Edits to a minibinder against a Streptomyces HNH endonuclease motif protein

The target was an HNH endonuclease signature motif containing protein from Streptomyces.

Target sequence: MSGRTGTAALRRALEDAGRVVACEACLYGAARYTREDDKPVWTGLHIAHVVPVAADGPDDVGNLVILCRPCHESAPNTTSPDAFFSWLERRQASGDGPGMTGLRLLAEFLGDPQSLETFSHLPPEAVEDIARQAVREAGASLRPTVHFGQGGWNYETTRAVMAEAIRRAQARAAAPTASPAIAQESP

Starting binder sequence: MKKDYLSKKEFKEVLESKEFKKELIKIIKKYTPDGGGASELLEAFYEIPKLVSKHYHKKLEKLNKKL

The two are predicted to dock like this:
């Protein structure tokens, strides 16, 4: 039972209203707008009715929210707009959706200031070289793959590669030969 | 007497500064995952430590100019 307005028409209405085509709870899909053709990409995004169609919720953009599947499945299914928008605000703050996975991984990395301090003694260019090599070596060691039907590594694959790269980068940054030679730069 | 290292307090000031946070947010937004994986986030792995090092040395240079 589709609504009286088809999916393509709803998508156009949201685009014409100036909405960014990304999950409005967790930002899933937001990075797609950096692509060359600058076209909206709706893959993995649902149009959620705040007041459901079954309760005669309208198809106007004020009753529509763009959500990825996990966020859509987590949304309250009531006739209350207040319940929906309160949930939306809490989900944006909590970081629980797929678009927020990257921020959570970065927060885990940044949550250890001592590890960051280990790198900071080195010139920025040396840090970049160490980190790039660590990522390459972590990939070679762990040989990560993409699960069937996914467009890239899942959360736990990425977490494993990132954790291994961090360990390798920390070891290189702590090694005696990494510190003094790169700090020297002649005029 | 030149400083070679920041104290823990001084390093915390680097991480809490508005200038650092503004640049950090730009990196985070650039690499927010898009789709079924977070592989693009690995590029942030070296950009963030590089940014931390940049601001660490800016603070250190500023403190050494007071000598």
């Amino acid at each position: 039972m589709s609504g009286r307005t088809g999916t393509a028409a709803l998508r156009r209405a949201l685009e014409d209203a100036g909405r960014v085509v990304a999950c409005e709870a967790c930002l899933y899909g937001a990075a797609r707008y950096t692509r060359e053709d600058d076209k909206p990409v709706w893959t993995g995004l649902h149009i959620a009715h705040v007041v459901p169609v079954a309760a005669d919720g309208p198809d106007d953009v004020g009753n529509l929210v763009i959500l990825c599947r996990p966020c859509h499945e987590s949304a309250p299914n009531t006739t209350s707009p207040d319940a929906f928008f309160s949930w939306l605000e809490r989900r944006q703050a909590s970081g629980d959706g797929p678009g927020m996975t990257g921020l959570r991984l970065l927060a885990e990395f940044l949550g250890d200031p001592q590890s960051l301090e280990t790198f900071s003694h080195l010139p920025p260019e040396a840090v970049e070289d160490i980190a790039r090599q660590a990522v390459r070596e972590a990939g070679a060691s762990l040989r990560p793959t993409v699960h069937f039907g996914q467009g890239g590594w899942n959360y736990e694959t990425t977490r494993a590669v990132m954790a291994e790269a961090i360990r390798r980068a920390q070891a290189r940054a702590a090694a005696p030969t990494a510190s003094p030679a790169i700090a020297q730069e002649s005029p | 007497m030149k400083k070679d290292y920041l104290s823990k307090k001084e390093f915390k000031e680097v991480l809490e500064s508005k200038e650092f946070k503004k640049e950090l947010i730009k990196i985070i937004k650039k690499y927010t995952p898009d789709g079924g994986g977070a592989s693009e986030l690995l590029e942030a792995f070296y950009e963030i430590p590089k940014l931390v090092s940049k601001h660490y040395h800016k603070k250190l240079e500023k403190l050494n100019k007071k000598l």

All structures and binding effects described here were predicted by computation, and none was measured.

Mutant 1 carried D34N and F45R and ranked worse than the starting design, the initial incumbent. Binder Asp34, in a loop, had formed a salt bridge with target Arg32 and a hydrogen bond to the Gly29 backbone. Phe45, in the binder's third helix, had rested against target Phe109, Ala131, Val135, Ala165 and Ile166. The mutant could not be placed confidently, but cancelling the loop's charge and introducing one into a nonpolar pocket were both plausible liabilities.

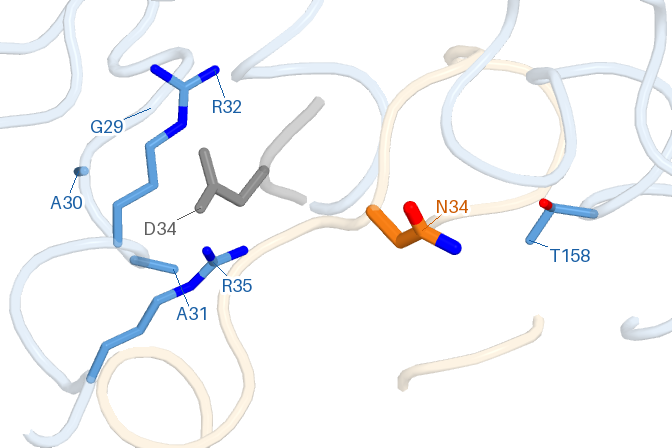
D34N near target Gly29 and Arg32, overlaid on the incumbent's pose, with old side chains gray, new ones orange and target residues blue. Only one of the repeated predictions is pictured each time, with dashes for its possible hydrogen bonds; the discussion ignores those that don't recur across predictions.

Mutant 2 combined F11L, L24F, D34E and F45L for a predicted loss. Phe11, in the binder's first helix, had covered target Pro113, Leu116 and Glu117, while Leu24, in its second, had met target Leu110. No reliable pose emerged. Each edit preserved charge or hydrophobicity, suggesting that size and shape also mattered.

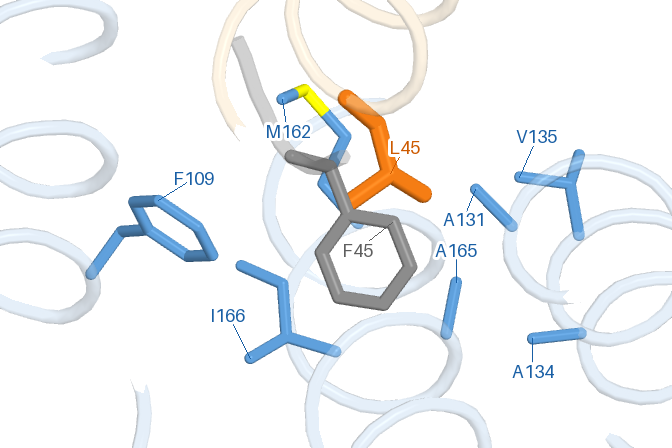
F45L among target Phe109, Ala131, Val135 and Ile166.

With L6Y, L24F, D34H and I48V in mutant 3, the modelled interface deteriorated. Binder Leu6 had only grazed target Glu117, whereas Ile48 had lain against target Leu106 and Leu110. Valine shortened that side chain, and histidine removed the acid facing target Arg32. The pose was too uncertain to show which edit mattered.

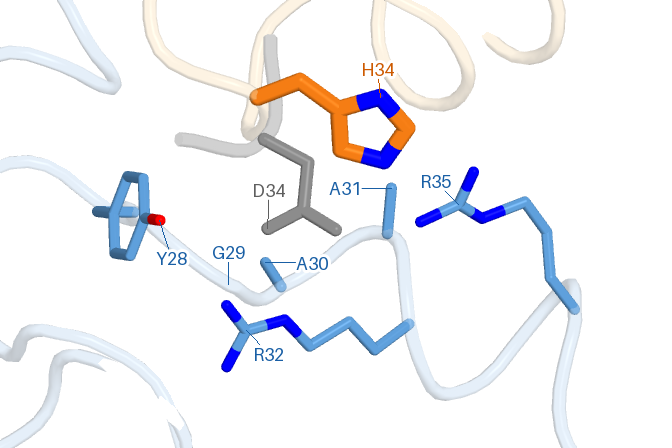
D34H near target Tyr28, Gly29 and Arg32.

The pairing of A38G and F45R in mutant 4 was predicted to be deleterious. Ala38, in the binder's third helix, had touched target Thr158 and made a backbone hydrogen bond with Trp153. No dependable placement was found. Glycine may have loosened the helix, and arginine again seemed ill suited to the nonpolar surroundings of Phe45.

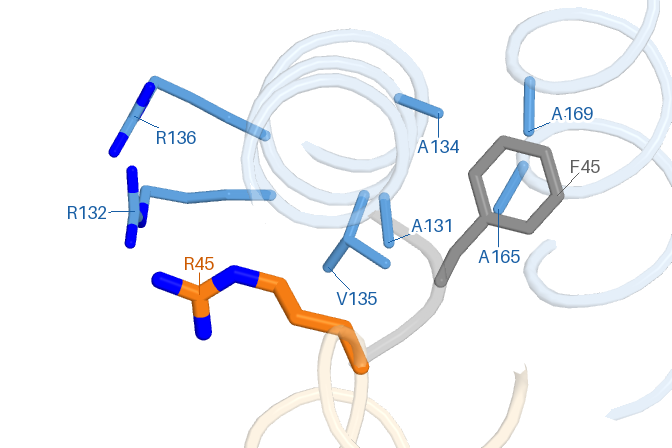
F45R near target Ala131, Arg132, Val135 and Ala165.

Predicted binding was reduced in mutant 5, which carried F11V and F45L. Both edits replaced a binder aromatic ring with a smaller aliphatic group, and the pose was unresolved. Poorer filling near target Leu116, near Phe109 or at both sites was a possible cause.

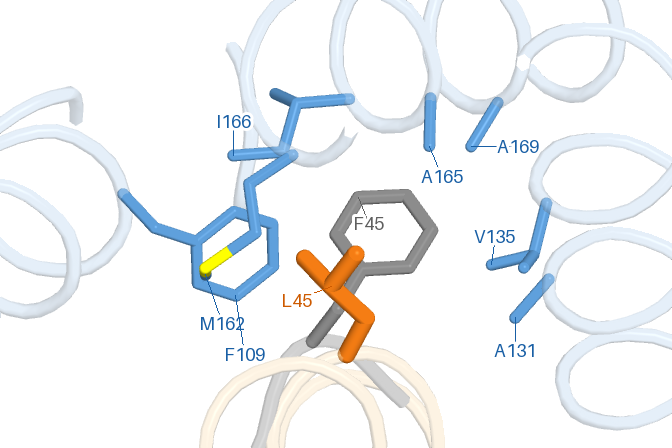
F45L beside target Phe109, Val135, Met162 and Ile166.

Mutant 6, bearing L24Y and P49R, ranked worse. Pro49, in the binder's third helix, had sat against target Phe109 and Phe119. Both edits put bulkier, more polar groups against hydrophobic surface and may have crowded it, although there was no trustworthy pose to confirm this.

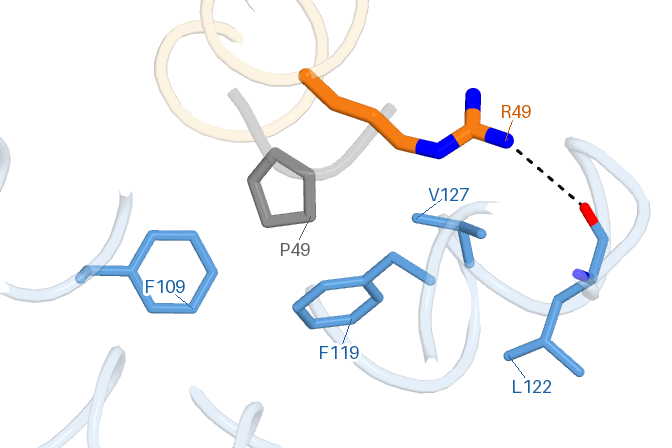
P49R near target Phe109, Phe119, Leu122 and Val127.

Mutant 7 introduced Y5R and K54I, and the modelled interface improved greatly. Tyr5, in the binder's N-terminal loop, had leaned on target His121; arginine kept that contact and added a salt bridge to Glu117. In the third helix, Ile54 settled against target Pro124, which lysine had hardly reached. Binder Val52 also gained contact with target Ser120 and Tyr56 hydrogen-bonded to Glu117, while binder His57 lost its bond to the Ser120 backbone. Charge pairing and nonpolar packing could both have contributed. This mutant became the incumbent.

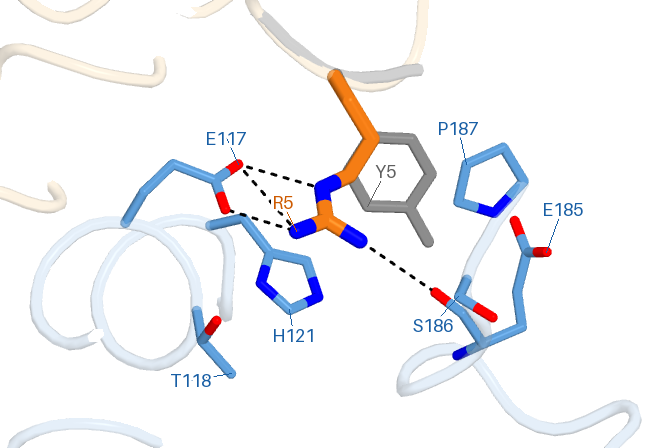
Y5R near target Glu117 and His121, with the earlier binder overlaid on the new pose.

R5Y and I54E, in mutant 8, gave a predicted loss. The restored binder Tyr5 still met target His121 but could not form the salt bridge with Glu117. Glu54 remained against target Pro124, presumably a poorer partner for its ring than isoleucine. The binder also lost the contacts of Phe45 with target Phe109 and Val52 with Ser120, and the hydrogen bond from Tyr56 to Glu117. Because both positions changed again, their contributions stayed entangled.

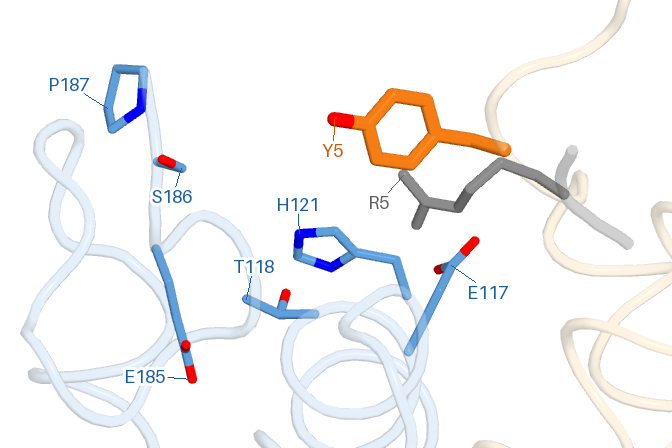
R5Y near target Glu117, Thr118 and His121.

Mutant 9 contained F11R, D34Y, A38L and Y56H and ranked worse, with a shifted pose. Binder Arg11 formed a salt bridge with target Glu117, but the phenylalanine's contacts with Pro113 and Leu116 vanished, as did the bridge from binder Arg5. Tyr34 lay against target Pro98, giving up the aspartate's hydrogen bonds to Tyr28 and bridge to Arg32. Leu38 kept the alanine's neighbours, target Trp153 and Thr158, and His56 hydrogen-bonded to target Ser120 instead of Glu117. The new contacts apparently did not offset those surrendered.

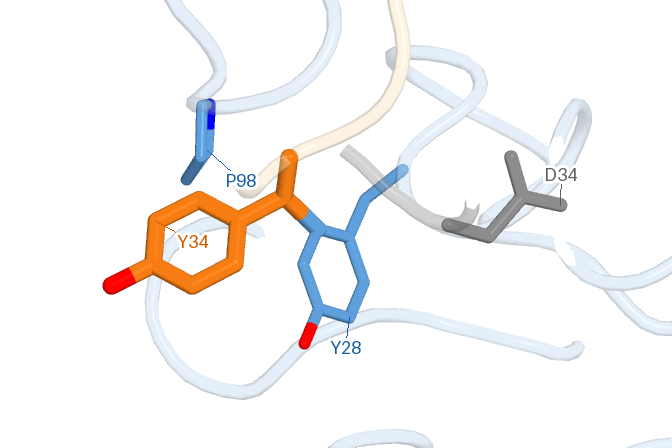
D34Y near target Tyr28 and Pro98, with the earlier binder overlaid on the new pose.

A large predicted loss followed F11M and Y56D in mutant 10. Binder Tyr56 had spanned target Glu117, Ser120 and His121. Aspartate was much shorter and could have been repelled by Glu117, while methionine lacked the flat ring of binder Phe11. These explanations were tentative, since the mutant had no credible pose.

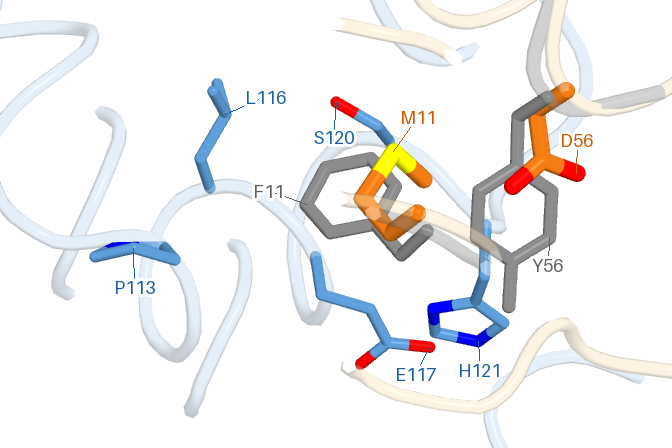
Y56D and F11M near target Pro113, Leu116, Glu117, Ser120 and His121, overlaid on the incumbent's pose.

Mutant 11, with L24I and P49D, ranked far worse and could not be positioned reliably. In the incumbent, binder Leu24 only brushed target Leu110, whereas Pro49 lay against Phe109 and Phe119. Aspartate, with its charge close to the backbone, probably offered those rings little nonpolar surface, though isoleucine may also have disturbed the binder's own packing.

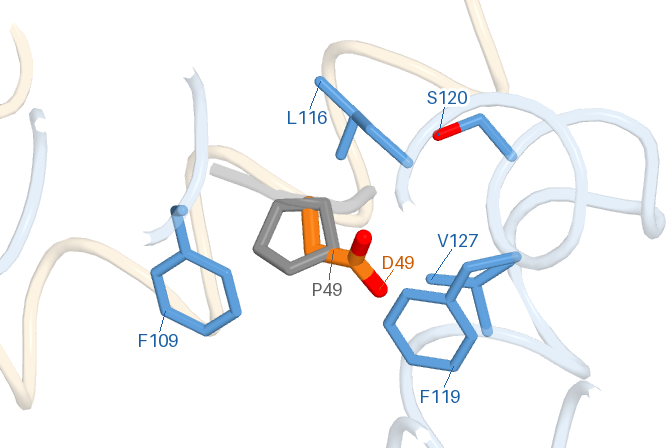
P49D near target Phe109, Leu116 and Phe119, overlaid on the incumbent's pose.

L41S and K50M together reduced predicted binding in mutant 12. Leu41, in the binder's third helix, had contacted target Thr158 and Met162; the small, polar serine merely skimmed Gly102. Binder Lys50 had touched target Pro124 and formed salt bridges with Glu125 and Glu128, whereas neutral methionine kept only its packing against Glu128. Either the lost hydrophobic contact or the lost charge pairing could have been responsible.

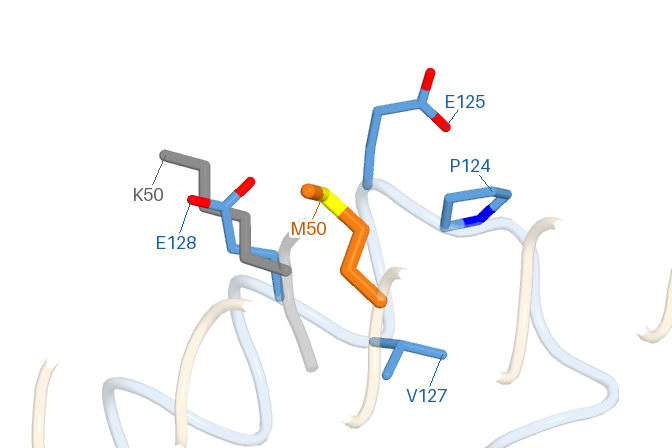
K50M near target Pro124, Glu125 and Glu128.

In mutant 13, E43N and K50Y were predicted to be deleterious. Binder Glu43 had been marginally in contact with target Arg132, and asparagine found no stable partner. Tyr50 preserved the packing on target Pro124 and Glu128 but not the salt bridges. Although binder Arg5 gained a hydrogen bond to target His121, the result was consistent with a preference for positive charge at position 50.

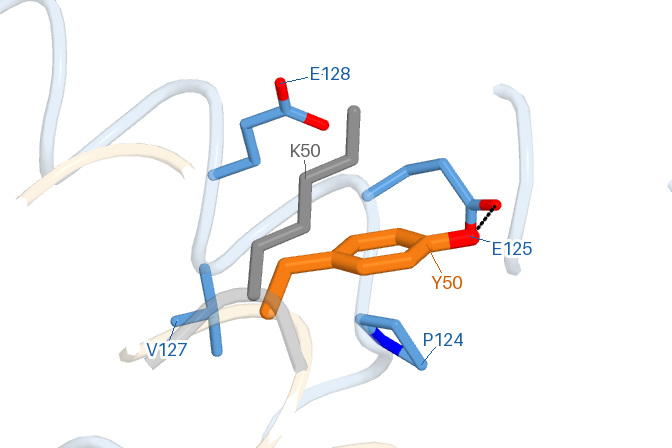
K50Y beside target Pro124, Val127 and Glu128.

The modelled interface deteriorated sharply with E43M and V52G in mutant 14. Binder Val52 had rested on target Leu116 and Ser120. Glycine removed that side chain and may have weakened the third helix, while methionine eliminated an acid near target Arg132. The placement was too doubtful to distinguish these effects.

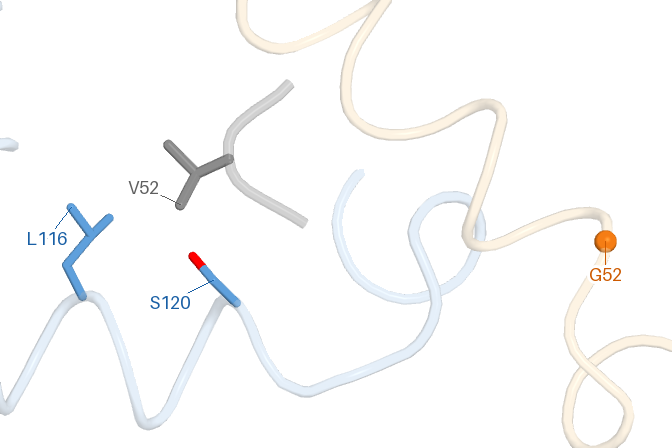
V52G near target Leu116 and Ser120, overlaid on the incumbent's pose.

Mutant 15 combined L24F, P33A, A44G and F45D and ranked far worse, with no convincing pose. Pro33, in a binder loop, had contacted target Tyr28, and Ala44 had lightly touched target Leu106. Both edits could have added backbone flexibility. The more conspicuous change was a short acid in place of binder Phe45, amid target Phe109, Val135, Met162 and Ile166, but its effect was not isolated.

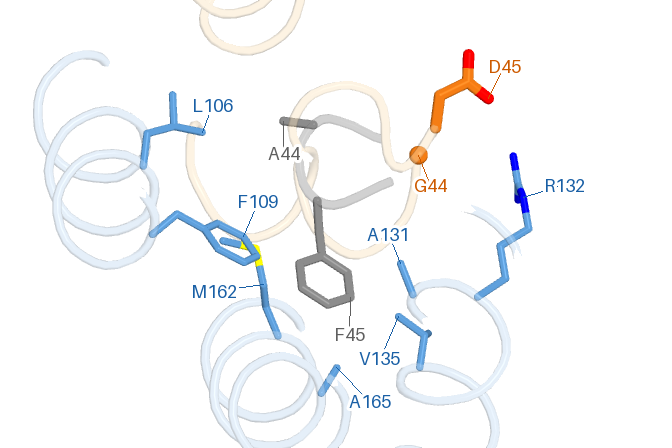
F45D and A44G near target Leu106, Phe109, Val135 and Met162, overlaid on the incumbent's pose.

For mutant 16, carrying L6I, A44Y, K50I and S53A, predicted binding was greatly reduced. Binder Ser53 had hydrogen-bonded to the backbone of target loop residues Ser120 and Leu122. Alanine lacked its hydroxyl, isoleucine lacked the charge of Lys50, and tyrosine may have been too large beside target Leu106. Binder Leu6 had been peripheral. The new contacts could not be established with confidence.

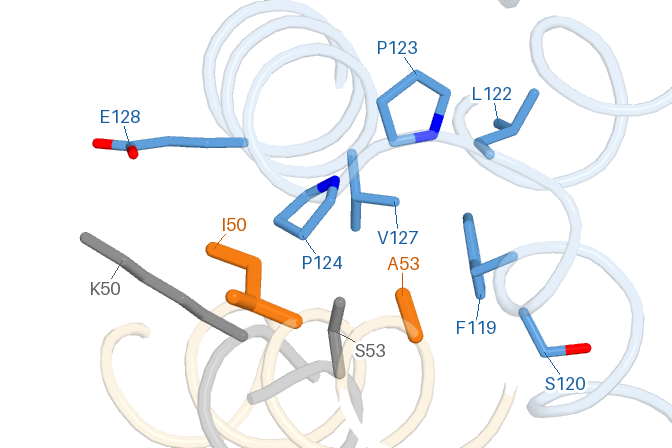
S53A and K50I near target Ser120, Leu122, Pro124 and Glu128.

Mutant 17 brought Y46F, E47K, P49E and K50R into the third helix and gave a large predicted gain. Binder Phe46 retained the tyrosine's contacts with target Ala131, Arg132 and Val135 and added Glu128. Lys47 formed a salt bridge with target Glu128, where glutamate had lacked a steady partner. Arg50 gave up the lysine's salt bridges but hydrogen-bonded to the target Pro124 backbone and lay along Pro124, Val127 and Glu128.

Binder Glu49 kept the proline's contacts with target Phe109 and Phe119 and also reached Leu116. Removing proline may have regularized the helix, and glutamate might have fitted better than the shorter aspartate or bulkier arginine, but the contacts did not explain why an acid was tolerated there. Elsewhere, binder Ile28 gained target Leu110 and Phe45 gained Phe119 while losing Ala165. The bridge from binder Arg5 to target Glu117 and the backbone bond from Asp34 to target Tyr28 disappeared. No edit could be credited alone, and all four passed into the new incumbent.

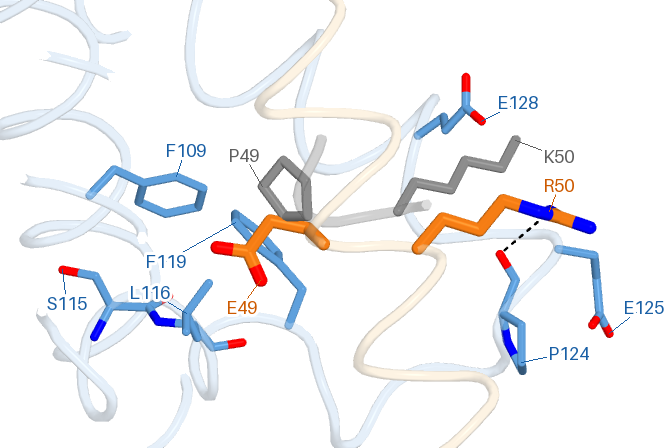
P49E and K50R near target Phe109, Leu116, Phe119, Pro124 and Glu128.

Mutant 18, with G36L, A38I, E43A and R50L, ranked far worse, and its pose moved. Gly36, in a binder loop, had made a backbone hydrogen bond to target Tyr155; leucine instead met Pro98 and Thr101. Ile38 contacted target Trp153, Val161 and Met162, replacing the alanine's contacts with Tyr155 and Thr158. Ala43 lost the salt bridge that glutamate had by then formed with target Arg132, and Leu50 touched target Pro124 without bonding to it. Despite some new packing by the third helix, binder Leu15 separated from target Pro113 and Leu116, and Leu24 from Leu110. The added bulk at positions 36 and 38 may have displaced the binder.

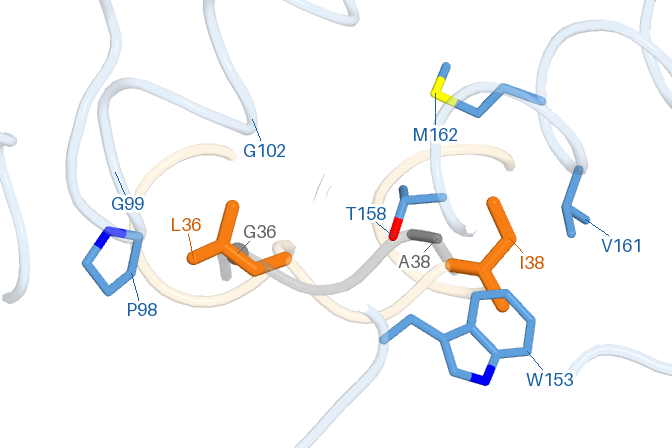
A38I and G36L near target Pro98, Trp153, Thr158 and Met162, with the earlier binder overlaid on the new pose.

The best design overall was mutant 17, which carried Y5R, Y46F, E47K, P49E, K50R and K54I. It ranked far better than the start, and its predicted interface was confident.

Final binder sequence: MKKDRLSKKEFKEVLESKEFKKELIKIIKKYTPDGGGASELLEAFFKIERLVSIHYHKKLEKLNKKL

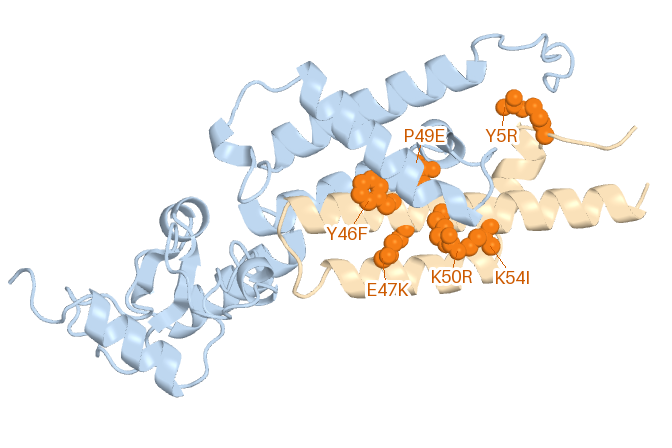
The whole final complex, with the target pale blue, the binder pale orange and side chains that differ from the start as orange spheres.

The predictions favored a hydrophobic core on the binder's third helix, with Leu41, Leu42, Phe45, Phe46 and Ile48 covering target Leu106, Phe109, Leu110, Val135 and Met162. Binder Phe11, Leu15, Leu24, Ile28 and Val52 extended this nonpolar surface across target Leu110, Pro113 and Leu116. Around it, they favored an acid at binder position 43 facing target Arg132, a base at 47 facing Glu128, and arginine at 50 and isoleucine at 54 against Pro124. Binder Ser53 supplied a hydrogen bond to the target Leu122 backbone, Tyr56 covered Ser120, and the small Gly36, Gly37 and Ala38 allowed a close approach to target Tyr155. Glutamate was accommodated at binder position 49, and the Arg5 salt bridge appeared dispensable.

Since every mutant combined edits, the cautions applied to combinations. The predictions disfavored those that replaced binder Phe11, Leu24, Asp34, Phe45 or Tyr56, put an uncharged residue at position 50, enlarged positions 36 and 38, or introduced glycine into the third helix.